# Designing a nanobody against an archaeal Rieske domain-containing protein

The target is a Rieske domain-containing protein from Archaea: MSQERATGPQEIKVAEPNEIMDGGSKIIQVQGRNIALFRVKDQYFAISNNCLHRGGPLGEGEVRNYEVTCPWHGWKYNLLDGSFSLIPTLKVKTYPVKVEPEGIFIEA

The starting nanobody, numbered sequentially like the target, is: QVQLVETGGGLVQAGGSLRLSCAASGNDFVLDIMGWYRQAPGKQRELVAAITRIGTSSYADSVQGRFTISRDNAKNAVYLQMNSLTPEDTAVYFCNAIVFTGNDADDYDDYWGQGTQVTVSS

All structures here are modelled, and every effect on binding is predicted from them rather than measured.

## Ser58→Asn

What happens when asparagine replaces the binder's Ser58, in CDR2?

The substitution is predicted to weaken binding. Serine hydrogen-bonds to target Thr89 and rests against it and Leu90. The variant has no reliably modelled position, so crowding by the larger amide is only a guess. The starting design remains the parent sequence, the best so far and the basis for the next trial.

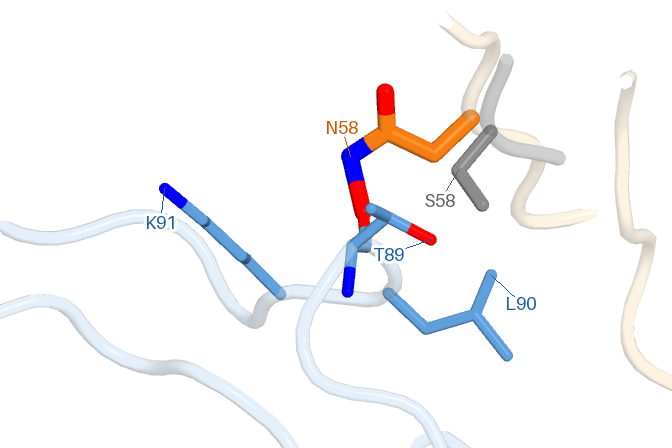
Ser58→Asn beside target Thr89, Leu90 and Lys91, with the old side chain gray, the new one orange and target residues blue. Here and below, any dashes link polar atoms that lie close in one sampled model; only those that persist from model to model count as bonds in the text.

## Ser58→Gly/Asn103→Arg

How does glycine fare there, together with arginine in CDR3?

This pair is predicted to strengthen binding and becomes the parent sequence. Gly58 gives up the hydrogen bond, while Arg103, like asparagine, only grazes target His73 and Gly74. The binder's Ala50 now reaches target Leu90, though its Asp32 and Ile98 lose packing. Removing a side chain may let the surfaces settle closer, but this trial cannot separate the substitutions.

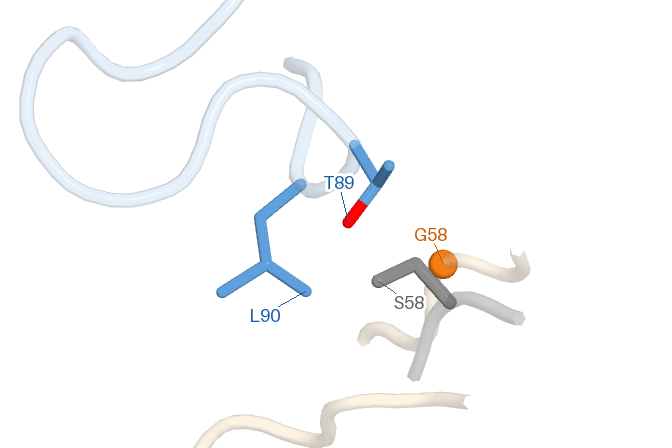
Ser58→Gly beside target Thr89 and Leu90.

## Asp104→Ser/Ala105→Glu/Tyr108→Phe

What follows from moving CDR3's negative charge along one position and removing a tyrosine hydroxyl?

Predicted binding strengthens, and all three substitutions enter the parent sequence. Ser104 forfeits a salt bridge to target Lys76. Alanine at 105 touched target Trp75 and shared a backbone hydrogen bond with His73. Glutamate instead lies along Trp75, Lys76 and Phe84, hydrogen-bonding to Ser85 and the Lys76 backbone. Phe108 retains contact with target Leu86, and Arg103 gains a hydrogen bond to the target's Trp72 backbone. Glutamate's reach is a plausible contributor, though it is not tested alone.

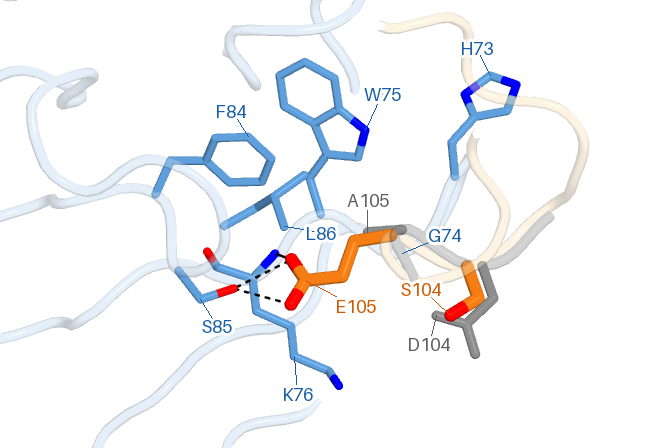
Ala105→Glu and Asp104→Ser near target His73, Trp75, Lys76, Phe84 and Ser85.

## Gly58→Ser

What does restoring serine at binder position 58 do?

It is predicted to weaken binding sharply. Glycine skims target Thr89 and Leu90, whereas serine ends up against Leu86 in a shifted pose. The binder's Ile33 and Ala50 lose Leu90, and its framework Leu47 loses Thr89. This isolates glycine's value and suggests that the close fit leaves little room for a side chain.

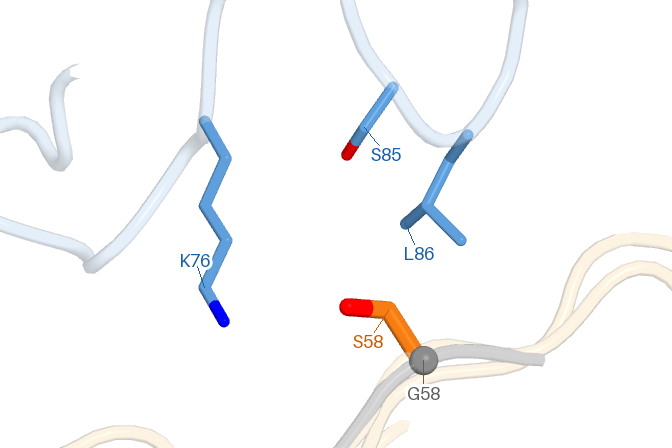
Gly58→Ser near target Lys76, Ser85 and Leu86, with the old binder overlaid on the new pose.

## Asp32→Thr/Arg53→Lys/Ile54→Leu

How does the binder respond to one substitution in CDR1 and two in CDR2?

Together they weaken predicted binding greatly. In the parent sequence, Asp32 forms a hydrogen bond to target His53 and a salt bridge to Arg54, Ile54 touches target Leu52, and Arg53 has no consistent partner. Threonine cannot supply that salt bridge, but the variant's placement is too uncertain to assign a cause.

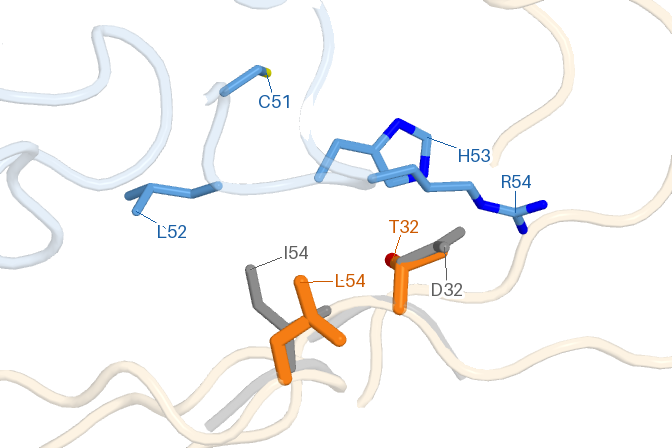
Asp32→Thr and Ile54→Leu near target Leu52, His53 and Arg54, with the variant overlaid on the earlier pose.

## Thr52→Ser

What is the effect of removing a methyl group from the binder's Thr52, in CDR2?

Binding is predicted to weaken substantially. Threonine sits against target Leu90, while serine only brushes Leu90 and Leu52. The methyl probably fills a nonpolar space between them.

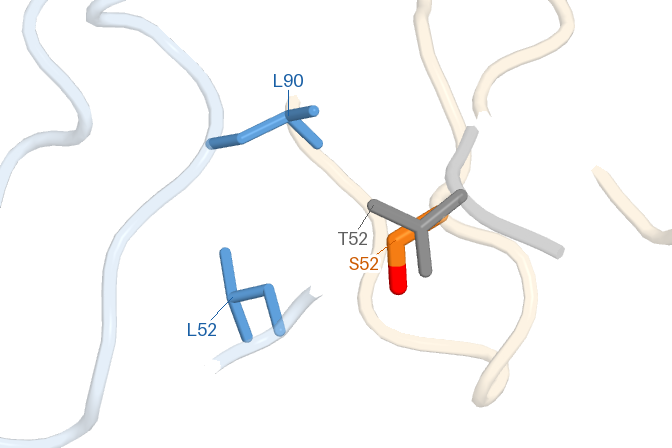
Thr52→Ser beside target Leu52 and Leu90.

## Phe100→Val/Phe108→Trp

What if one CDR3 aromatic gives way to valine while another grows?

The prediction is much weaker binding. Phe100 covers target Trp75 and Leu86, and Phe108 also meets Leu86. Valine may leave a gap, or tryptophan may crowd the site, but no dependable pose emerges to distinguish these possibilities.

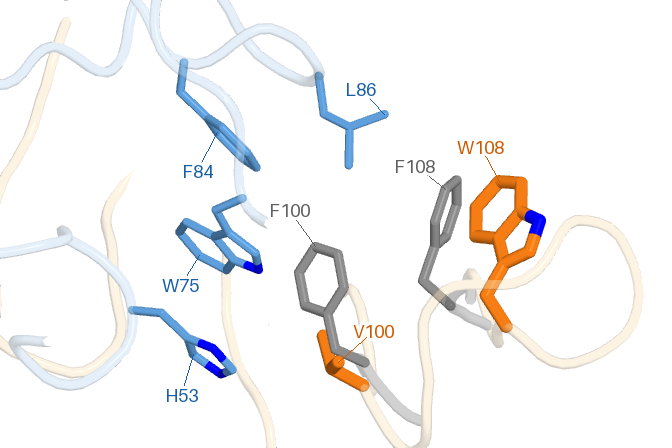
Phe100→Val and Phe108→Trp near target Trp75, Phe84 and Leu86, with the variant superimposed on the earlier pose.

## Asp32→Phe

How does an aromatic ring compare with the binder's aspartate at 32?

Phenylalanine is predicted to weaken binding severely. The variant cannot be placed with confidence, but the ring could reproduce neither the hydrogen bond to target His53 nor the salt bridge to Arg54. Lost polar pairing and added bulk may both matter.

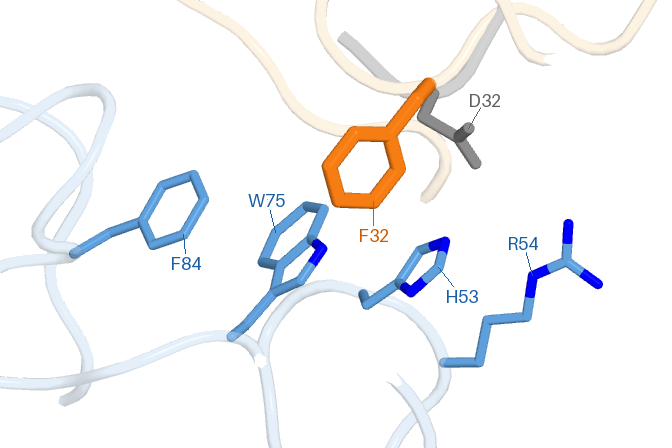
Asp32→Phe near target His53, Arg54, Trp75 and Phe84, with the variant overlaid on the earlier pose.

## Arg53→Lys

What does exchanging one positive side chain for another in CDR2 do?

Modelled binding weakens. The binder's arginine makes no steady contact, but lysine brings its charge near target Arg54, and the salt bridge from binder Asp32 disappears. Repulsion may be disturbing that neighboring pair.

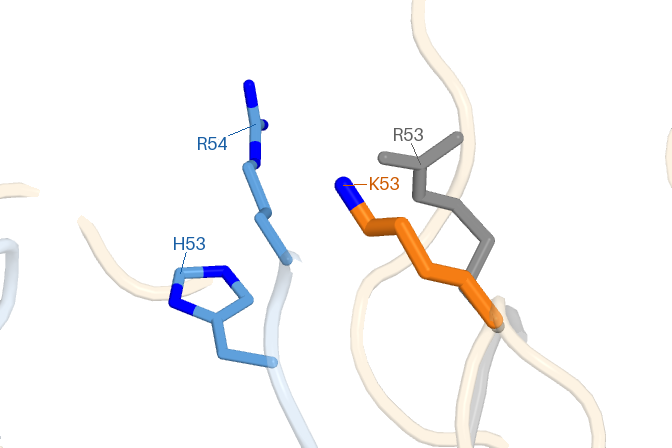
Arg53→Lys beside target His53 and Arg54.

## Ile54→Leu/Gly58→Pro

How do leucine and proline perform together in CDR2?

They are predicted to weaken binding markedly. Leu54 trades isoleucine's contact with target Leu52 for His53 and Arg54. Pro58 presses against target Thr89 and Leu90, which glycine only skims. Binder Phe100 gains target Phe84, but Ala50 loses Leu90, as it does when serine is restored at 58. Proline may hold the surfaces apart, although leucine could also be responsible.

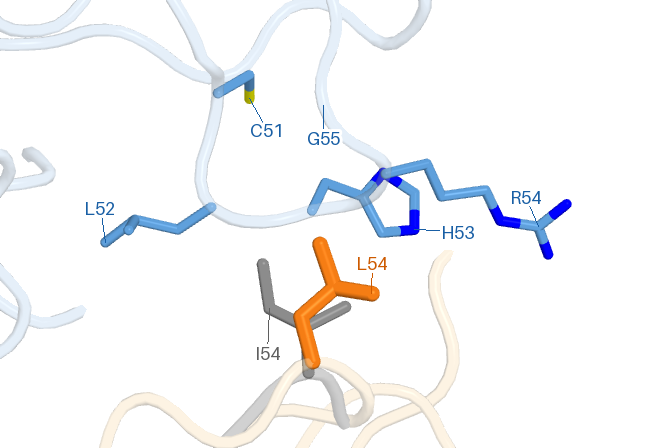
Ile54→Leu beside target Leu52, His53 and Arg54.

## Ala50→Tyr

What happens with a large side chain at binder position 50, in CDR2?

A large weakening of binding is predicted. Tyrosine keeps alanine's contact with target Leu90 and adds Ile87. Meanwhile, binder Arg53 meets target Arg54, and Arg103 loses its hydrogen bond to the target's Trp72 backbone. The ring may shift a closely fitted interface, so added contact need not help.

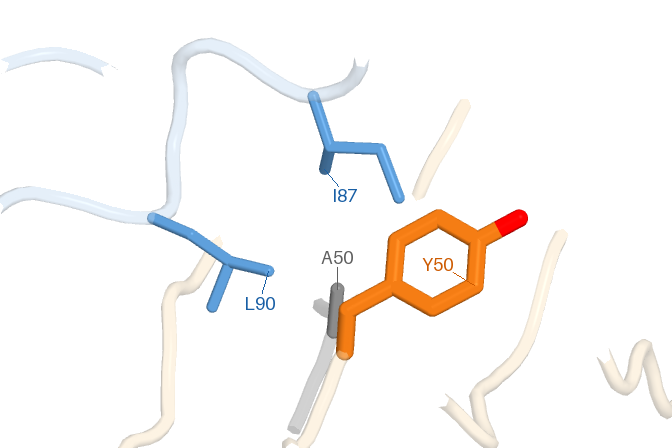
Ala50→Tyr beside target Ile87 and Leu90.

## Ser104→Ala

Does the hydroxyl of the binder's Ser104 matter?

Removing it is predicted to weaken binding. Serine lightly touches target His73 and Gly74, alanine only His73, and binder Glu105 gains contact with target Leu86. These small differences do not explain the result.

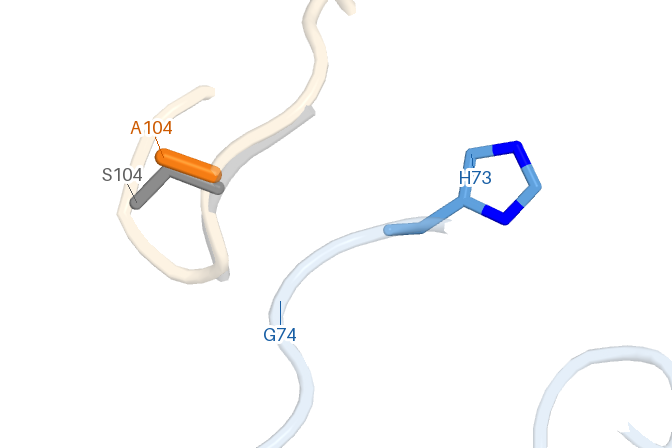
Ser104→Ala beside target His73 and Gly74.

## Thr52→Val

What if a methyl replaces the hydroxyl of the binder's Thr52?

Valine is predicted to strengthen binding and joins the parent sequence. Similar to threonine in shape but wholly nonpolar, it contacts target Leu52 and Trp75 as well as Leu90. Binder Arg103 loses its hydrogen bond to the Trp72 backbone, evidently an affordable cost. The order of valine over threonine over serine suggests that this pocket rewards hydrophobic filling.

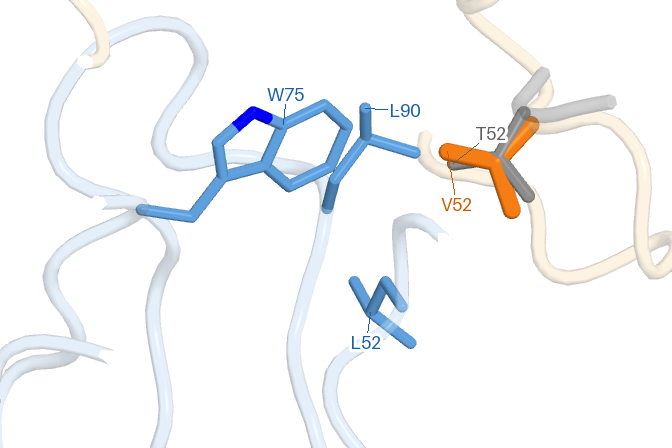
Thr52→Val among target Leu52, Trp75 and Leu90.

## Ile51→Thr/Ile54→Thr

How do threonines compare with the isoleucines flanking that part of CDR2?

The pair weakens predicted binding. Position 51 stays at the fringe of target Leu90, while Thr54 keeps only a trace of isoleucine's contact with target Leu52. Reduced hydrophobic cover is a likely cause, but neither substitution is isolated.

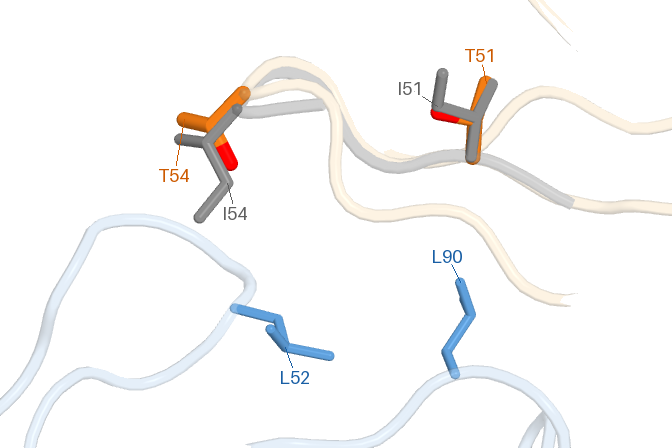
Ile54→Thr and Ile51→Thr near target Leu52 and Leu90.

## Asp32→Asn/Arg103→Gly

What comes of removing a charge from both CDR1 and CDR3?

Binding is expected to weaken greatly. Asn32 loses the hydrogen bond to target His53 and the salt bridge to Arg54, and binder Val52 slips off target Trp75. Position 103 remains peripheral, near target His73 and Gly74. Losing aspartate seems the likelier cause, consistent with the other trials at 32, though Gly103 may contribute.

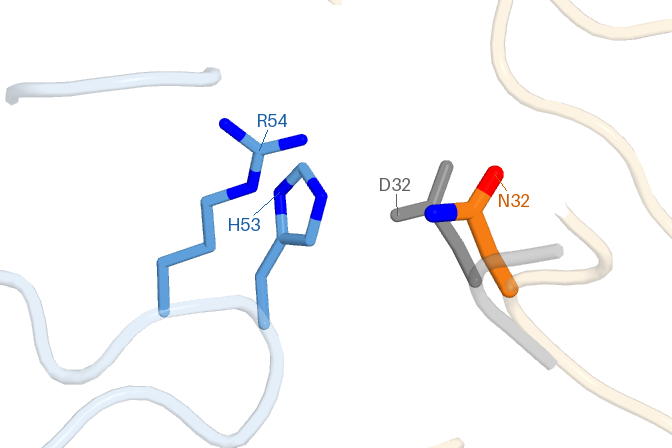
Asp32→Asn beside target His53 and Arg54.

## Ile51→Tyr

What does tyrosine do at binder position 51?

It is predicted to weaken binding. Isoleucine's faint contact with target Leu90 disappears, and binder Arg53 approaches the like-charged target Arg54. The effect may be indirect, through a change in CDR2's shape.

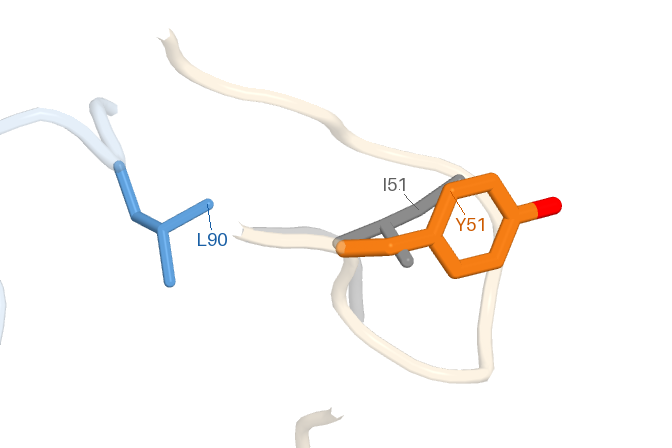
Ile51→Tyr near target Leu90.

## What this target wants from a binder

The best design carries Thr52→Val/Ser58→Gly/Asn103→Arg/Asp104→Ser/Ala105→Glu/Tyr108→Phe. It has a confidently modelled interface and is predicted to bind far more strongly than the starting nanobody.

Its sequence is: QVQLVETGGGLVQAGGSLRLSCAASGNDFVLDIMGWYRQAPGKQRELVAAIVRIGTSGYADSVQGRFTISRDNAKNAVYLQMNSLTPEDTAVYFCNAIVFTGRSEDDFDDYWGQGTQVTVSS

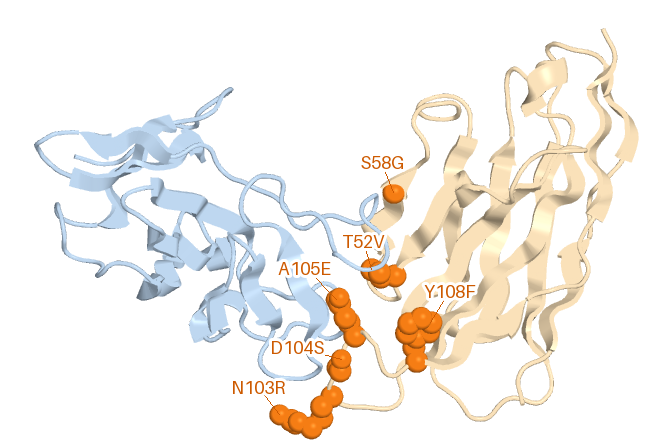
The final complex, with the target pale blue, the binder pale orange and side chains that differ from the start as orange spheres.

The predictions favor closely fitted nonpolar side chains over the target's Leu52, Trp75, Leu86, Ile87 and Leu90. The binder supplies Ile33, Val52, Ile54, Phe100 and Phe108, with Leu47 and Thr56 adding contact. Near target Thr89 and Leu90, small residues fare best: alanine at 50 and glycine at 58.

They also favor aspartate at binder position 32, paired with target His53 and Arg54. Glu105 provides further polar contacts at target Lys76 and Ser85, though its individual contribution is untested. Serine is preferred to alanine at binder position 104, and isoleucine to tyrosine at 51.

The changes to avoid, on these predictions, are added bulk at binder positions 50 or 58, a smaller polar residue at 52, loss of the charge at 32, and anything that brings positive charge toward target Arg54.